# Mutations in a nanobody directed at V-type ATP synthase subunit F

The site on subunit F of the *Haploplasma modicum* V-type ATP synthase posed a problem of mixed chemistry. Its helices exposed aliphatic side chains among acidic and other polar ones, so a binder had to cover nonpolar surface without leaving buried charges unpaired.

Target sequence: MKNNESIVCLGHDENALLFNSSGIRGIVVKDRSKLLDEINLLIKNDIKIILISDNFKKEVEEVRNELNGVYPIFLLLPLDGISKDGVEQIRKDVERATGINLF

Starting nanobody (VHH): QVQLVESGGGLVQAGGSLRLSCAASGRTFIIYIMGWFRQAPGKERESVAAIKRVTDKTHYADSVKGRFTISRDNSKNTVYLQMNSLKPEDTAVYYCAAIGSSGDFPEGSIDYWGQGTQVTVSS

Predicted starting complex, target first:
Amino acid sequence: MKNNESIVCLGHDENALLFNSSGIRGIVVKDRSKLLDEINLLIKNDIKIILISDNFKKEVEEVRNELNGVYPIFLLLPLDGISKDGVEQIRKDVERATGINLF
Amino acid sequence: QVQLVESGGGLVQAGGSLRLSCAASGRTFIIYIMGWFRQAPGKERESVAAIKRVTDKTHYADSVKGRFTISRDNSKNTVYLQMNSLKPEDTAVYYCAAIGSSGDFPEGSIDYWGQGTQVTVSS
């Protein structure tokens, strides 16, 4: 199993870490004041798709307003209560929609 | 509530350098843009420099381009203003400023102000 270098999941709690088993690096951001710094690092590392907890919806809207490029693409996810089956389905949907091979 | 704390001001001779720092603290807040304004005696407060946290894109007043550099520490809510080749006309109170939303850095949009730090450049 290898992690895809172009896709990351940013979560507000440990549910983001469930994505690691599906080849998507999960990052937990418990301190909201650090969210923009984490996004900055992902942009610098050429991450193309950021799966992100819908807990951060307002922050994502503001970040999109600042960004004037195509990437990264932000996909809001309802991570509260997500299951491993749910994570695997999201992985498949992202792979199909983007053409990025996660395996 | 956000608090902005400036440091690094002082007295310096013309041609000298100073480095200002501004640390932001407070819980449950997100700062999108940080930067510096200054106000000289008898003048209106003016923008000096700004940096956007998501992209690190910077903006400078024409009067300071090439002499001042704004930067930030990725691991901290801290911005720096390196001021080189200082002139007497740079004498002012320098204010750290921050915005909790995306956009431009005009004075009317500032959400948080520091208390200011005096920079005095003697001839």

All structures and effects were computed predictions, not measurements. Residues were numbered sequentially along each chain, not by an antibody scheme. Each candidate was built on and compared with the best design so far, called the template.

In the starting model, binder I30 and Y32 (CDR1) and V54 (CDR2) gathered around target L36. Binder R53 and framework R72 formed salt bridges with target D37, as did binder D56 with target K44. Binder T55 hydrogen-bonded to target E66, and S102 in CDR3 to target E62.

## I31A/Y32G/I33T/S101D

The predicted verdict on I31A/Y32G/I33T/S101D was an impaired binder, and the template was kept. The Y32 ring had rested on target L36 and E62. In the candidate's shifted pose, the A31 and G32 backbones bonded to target E62 and E66, while binder I30 left target L36 and E59. Backbone bonds may have been a poor exchange for packing, although no mutation was isolated.

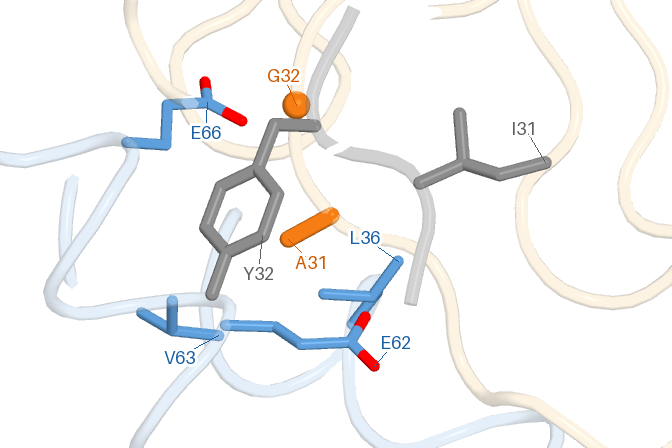
Y32G and I31A near target L36, E62 and E66, with the old binder laid onto the new pose (old side chains gray, new orange, target blue). These views use one predicted model apiece and draw its polar contacts as dashes; some don't hold up in repeat predictions, and the text doesn't count them.

## I30Y/I31L/R53N/S102H

For I30Y/I31L/R53N/S102H, computed binding was greatly weakened. No reliable complex emerged, so new contacts could not be assessed. The neutral N53 could not have kept the salt bridge to target D37, but disturbing I30 packing or the S102 hydrogen bonds may also have mattered.

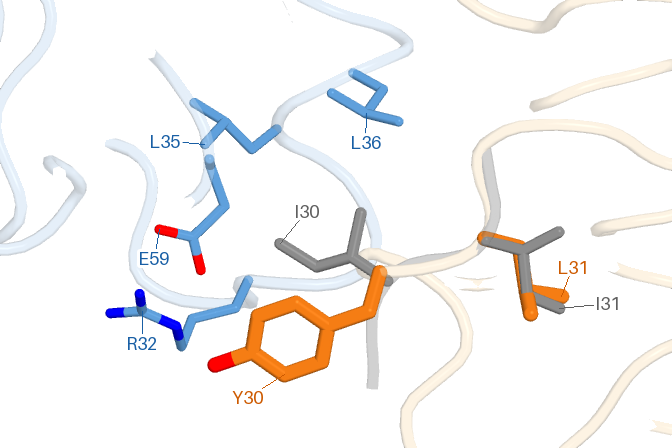
I30Y and I31L laid onto the template's pose, near target R32, L36 and E59.

## V54I

With V54I, the binder was predicted to hold the target about as firmly, and valine was retained. Both residues lay against target L36, V63 and E66 and made a backbone hydrogen bond to target N40. The extra carbon apparently fitted without adding much.

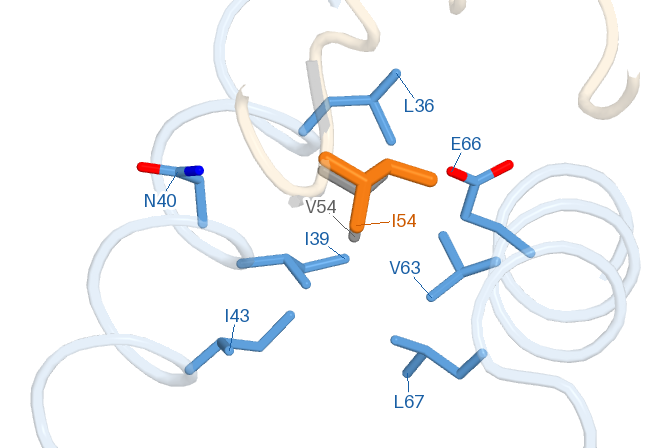
V54I among target L36, N40, V63 and E66.

## I30F/Y32G/D56E/E107D

I30F/Y32G/D56E/E107D appeared strongly unfavorable to predicted binding, and the binder could not be placed reliably. The candidate lost the ring covering target L36 and E62, enlarged binder residue 30 and lengthened the acid facing target K44. These were likelier causes than the change at binder E107, which had no stable contact.

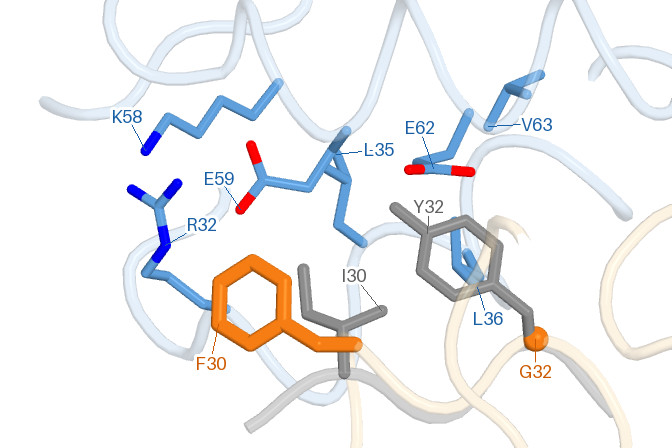
I30F and Y32G laid onto the template's pose, near target R32, L36, E59 and E62.

## Y32F/D56S

Applied to the template, Y32F/D56S was predicted to be highly detrimental to binding. It removed the tyrosine hydroxyl in CDR1 and the CDR2 carboxylate that had paired with target K44. Without a dependable structure, the loss could not be traced to either change.

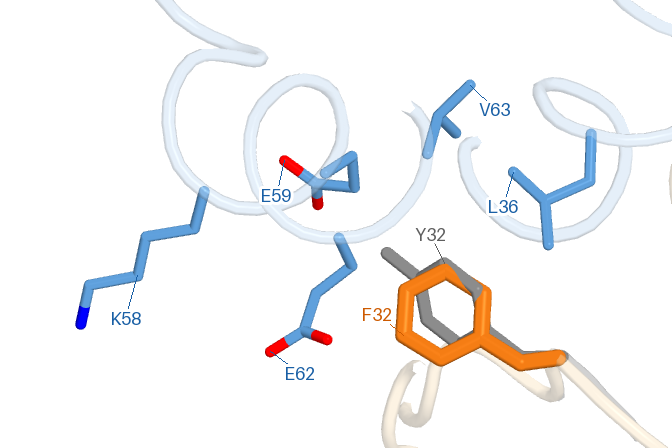
Y32F laid onto the template's pose, near target L36, E59 and E62.

## F29S/Y32F

The F29S/Y32F candidate was expected to bind much like the template and was not adopted. Binder F29 had only grazed target S33, whereas S29 settled against target R32 and S33. Binder F32 kept the tyrosine's contacts and added target E59, but binder I30 lost target L36 and E59, perhaps offsetting the gains. The hydroxyl seemed dispensable here.

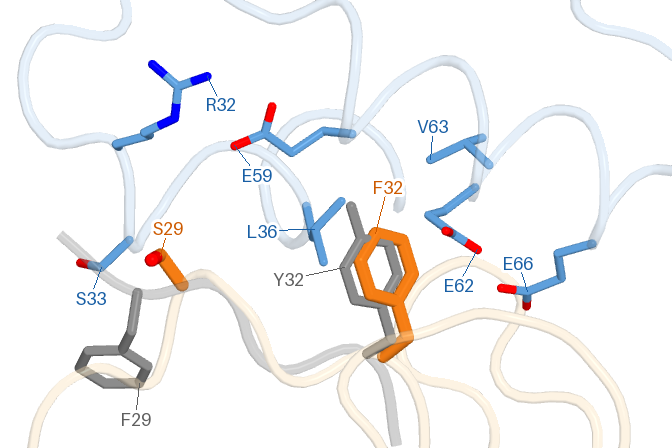
Y32F and F29S near target R32, S33, L36, E59 and E62.

## I30F

I30F alone yielded an impaired binder in the prediction. Isoleucine had nestled against target R32, L36 and E59, whereas phenylalanine found no lasting contact. Binder R53 also lost its bond to the target S33 backbone, and binder V54 left target L36. The ring seemed to fit poorly in this version of CDR1.

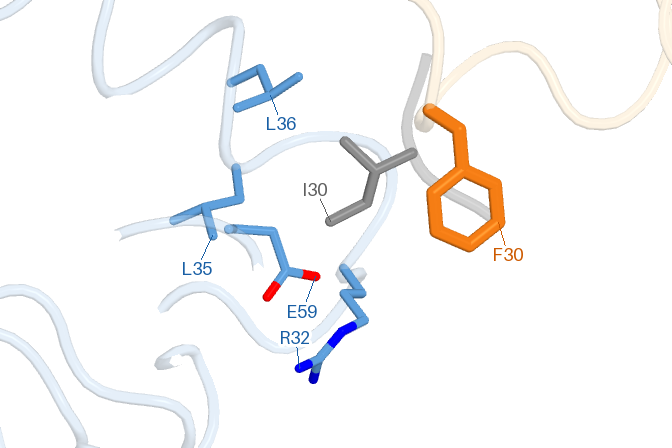
I30F near target R32, L35, L36 and E59.

## R53K

Computed binding fell sharply with R53K, and no credible pose remained. Arginine had bonded to the target S33 backbone, lain against target L36 and paired with target D37. Because lysine kept the charge, the result suggested a need for the reach and hydrogen-bonding geometry of the flat guanidinium group.

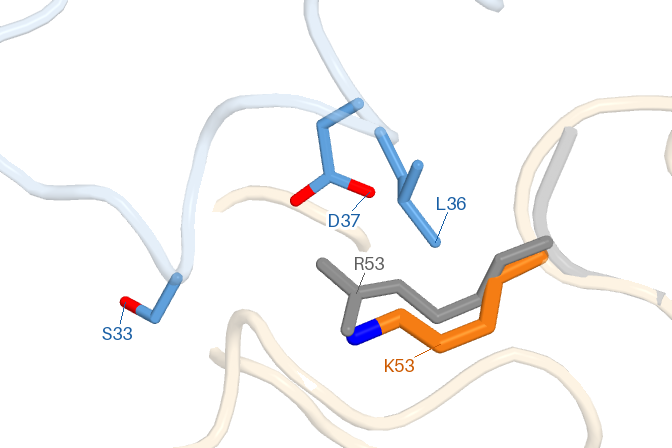
R53K laid onto the template's pose, near target S33, L36 and D37.

## F29S/I30F/Y32F/S101H

With F29S/I30F/Y32F/S101H, the binder was predicted to hold the target more firmly, and it became the template. Binder S29 met target R32 and S33, while F30 lay against target K58 and E59, giving up isoleucine's contacts with target R32 and L36. Binder F32 added target V63 to the tyrosine's contacts, and H101, like serine, only brushed target E62.

I30F had been unfavorable alone and F29S/Y32F neutral, so the CDR1 changes may have accommodated one another. A contribution from S101H could not be excluded.

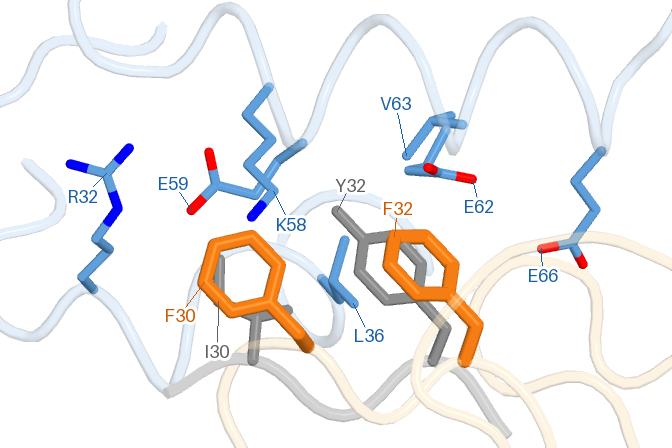
Y32F and I30F near target L36, K58, E59, E62 and V63.

## F32K/S102Y

In the new template, F32K/S102Y seemed very unfavorable to modelled binding and left the pose unresolved. Lysine put a charge where the ring had covered target L36 and V63, and tyrosine replaced a small serine hydrogen-bonded to target E62. Either could have disrupted the interface.

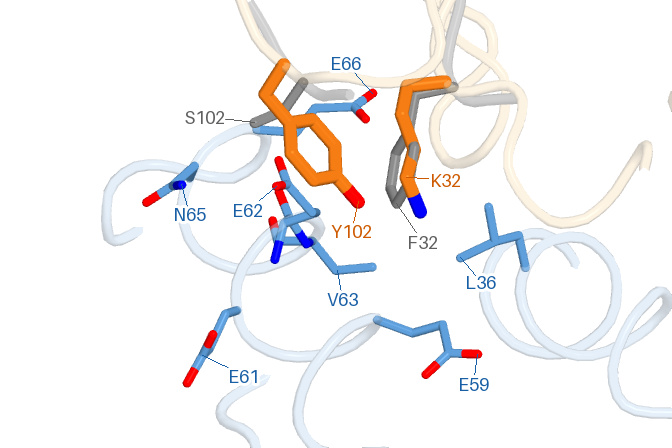
S102Y and F32K laid onto the template's pose, near target L36, E62, V63 and E66.

## I31V/V54I

I31V/V54I was predicted to be roughly neutral for binding and was not carried forward. Binder residue 31 stayed marginal, while I54 additionally reached target I39. Target E66 gained bonds to binder K52 and G103 but lost contacts with T55, suggesting an even trade.

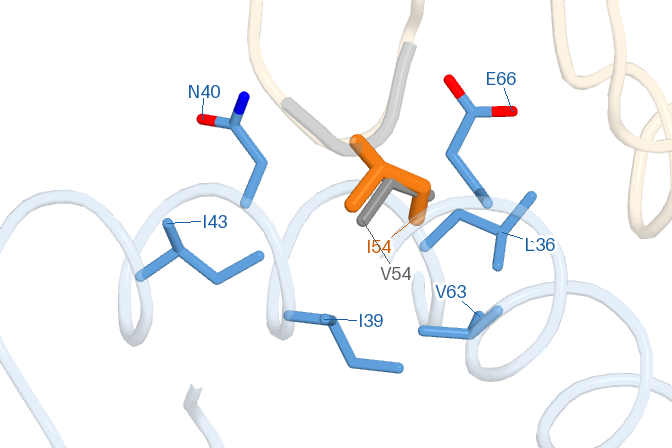
V54I among target L36, I39, N40 and V63.

## D56S

The D56S candidate was expected to bind more tightly and became the template. Serine kept the hydrogen bond to target N40 but gave up the salt bridge to target K44, so the contacts alone did not explain the gain. An uncharged side chain may have been cheaper to desolvate. Any such benefit depended on context, given the earlier result for Y32F/D56S.

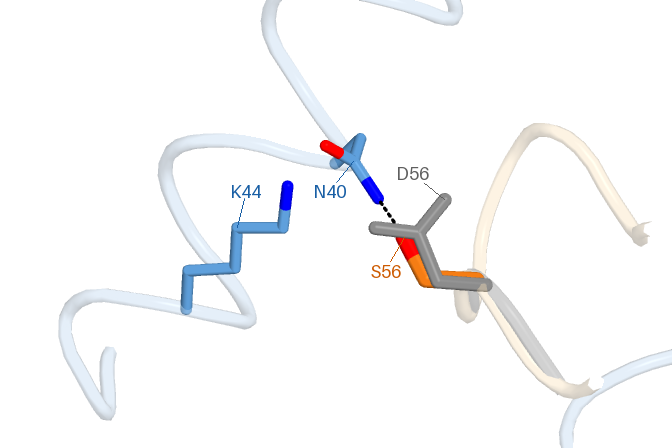
D56S beside target N40 and K44.

## I99G/G100K

The computed verdict on I99G/G100K was an improved binder, and both mutations were carried forward. Neither position had made stable contact, and K100 only skimmed target E62. However, binder H101 gained a hydrogen bond to target E62, and S102 traded some of its bonds with that residue for one to target E66. A reshaped CDR3, or positive charge near these glutamates, may have helped.

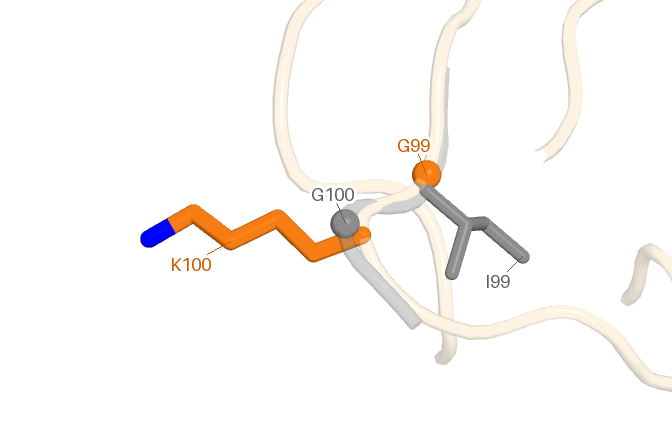
G100K and I99G, with no target residue close enough to be drawn.

## S29N/K52R/T55N/S102Y

For S29N/K52R/T55N/S102Y, predicted binding was much weaker, with no trustworthy complex. Binder S29 had been peripheral, but K52, T55 and S102 had all touched target E66. As in the earlier candidates with a ring at position 102, crowding was plausible but was not isolated.

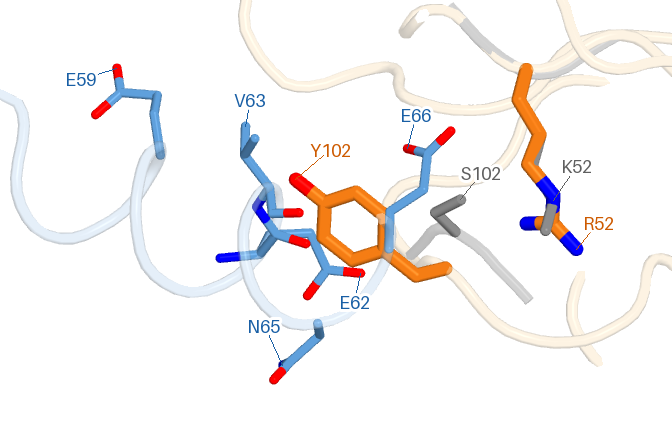
S102Y and K52R laid onto the template's pose, near target E62, N65 and E66.

## I33T/I110V

With I33T/I110V, the modelled binder held the target about as firmly, and the template stood. Neither position made stable contact before or after. Binder S102 switched a hydrogen bond from target E66 to E62, apparently at little cost.

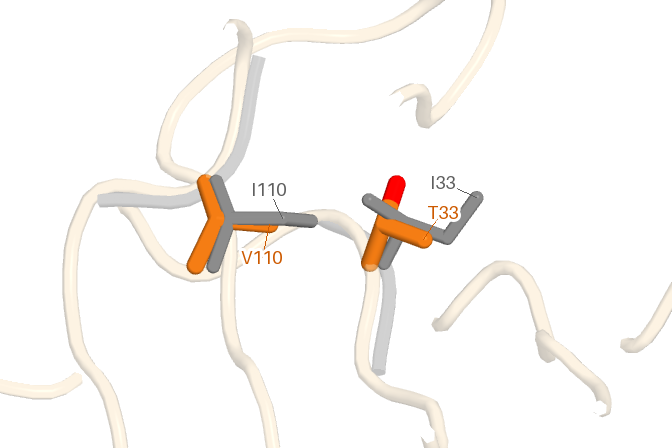
I33T and I110V, with no target residue close enough to be drawn.

## F32G

F32G appeared severely unfavorable to predicted binding. The ring had covered target L36, E62 and V63, whereas glycine scarcely reached target E66. Binder H101 and S102 also lost hydrogen bonds to target E62 and E66, respectively. This single mutation suggested that the ring both buried nonpolar surface and supported the CDR3 contacts.

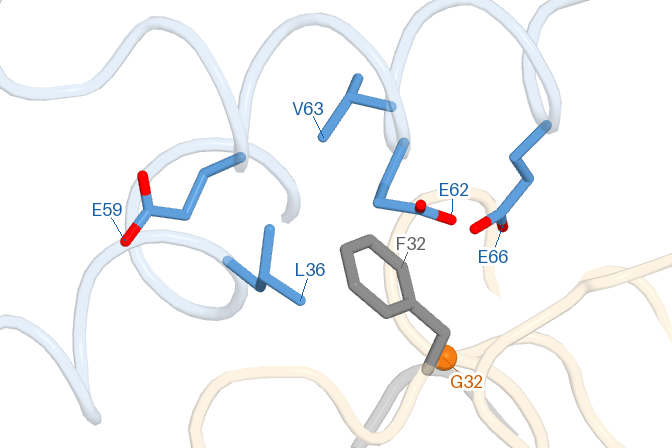
F32G near target L36, E62, V63 and E66.

## D104Y/I110V

Applied to the template, D104Y/I110V was predicted to be highly detrimental to binding. Neither CDR3 position engaged the target steadily in either form, although binder N74 lost its packing against target D37, and binder S102 its bond to target E66. These indirect changes did not readily explain so large a loss.

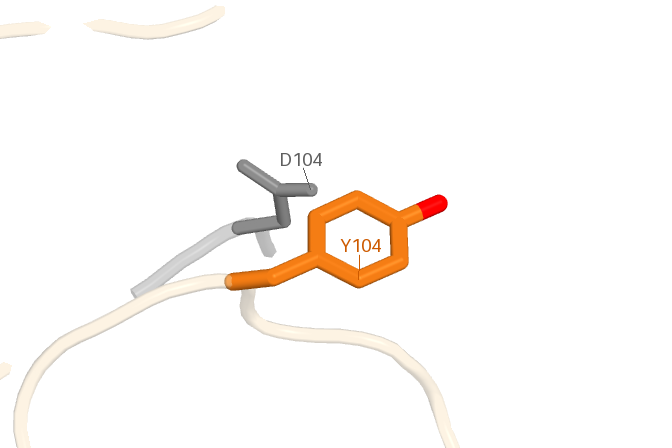
D104Y, with no target residue close enough to be drawn.

## D104Y/P106S

The D104Y/P106S candidate was expected to bind about as well as the template and was not adopted. Both positions remained without stable target contact. D104Y and I110V had thus each been tolerated with another partner, suggesting that their joint penalty arose within the CDR3 loop.

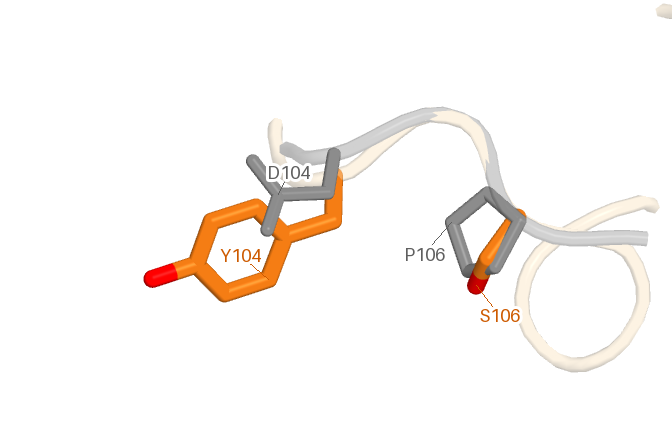
D104Y and P106S, with no target residue close enough to be drawn.

## The final design and the preferences of the site

The best design carried F29S/I30F/Y32F/D56S/I99G/G100K/S101H. It had a confidently modelled interface and was predicted to bind far better than the starting nanobody.

Final sequence: QVQLVESGGGLVQAGGSLRLSCAASGRTSFIFIMGWFRQAPGKERESVAAIKRVTSKTHYADSVKGRFTISRDNSKNTVYLQMNSLKPEDTAVYYCAAGKHSGDFPEGSIDYWGQGTQVTVSS

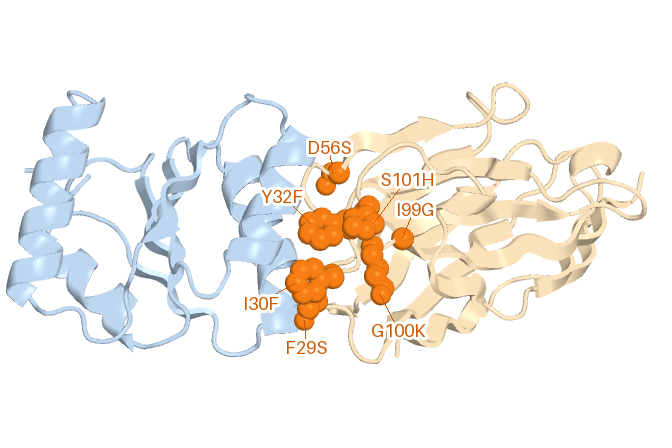
The whole final complex, with the target pale blue, the binder pale orange and side chains that differ from the start as orange spheres.

The predictions favored nonpolar cover for target L36 and V63, supplied by an aromatic ring at binder position 32 and valine or isoleucine at 54. Phenylalanine at binder position 30, against target K58 and E59, was favored only alongside its companion mutations. Arginine was strongly preferred to lysine at binder position 53, where it joined R72 in pairing with target D37.

Around this core, the favored design used small hydroxyl side chains: binder S56 for target N40, and T55 and S102 for target E66. Binder H101 bonded to target E62, with K100 nearby. The predictions argued against removing the ring at 32 or replacing R53 and, less conclusively, against bulky residues at 102. They also cautioned against assuming that mutations add up, since even changes without target contact were tolerated in one pairing and costly in another.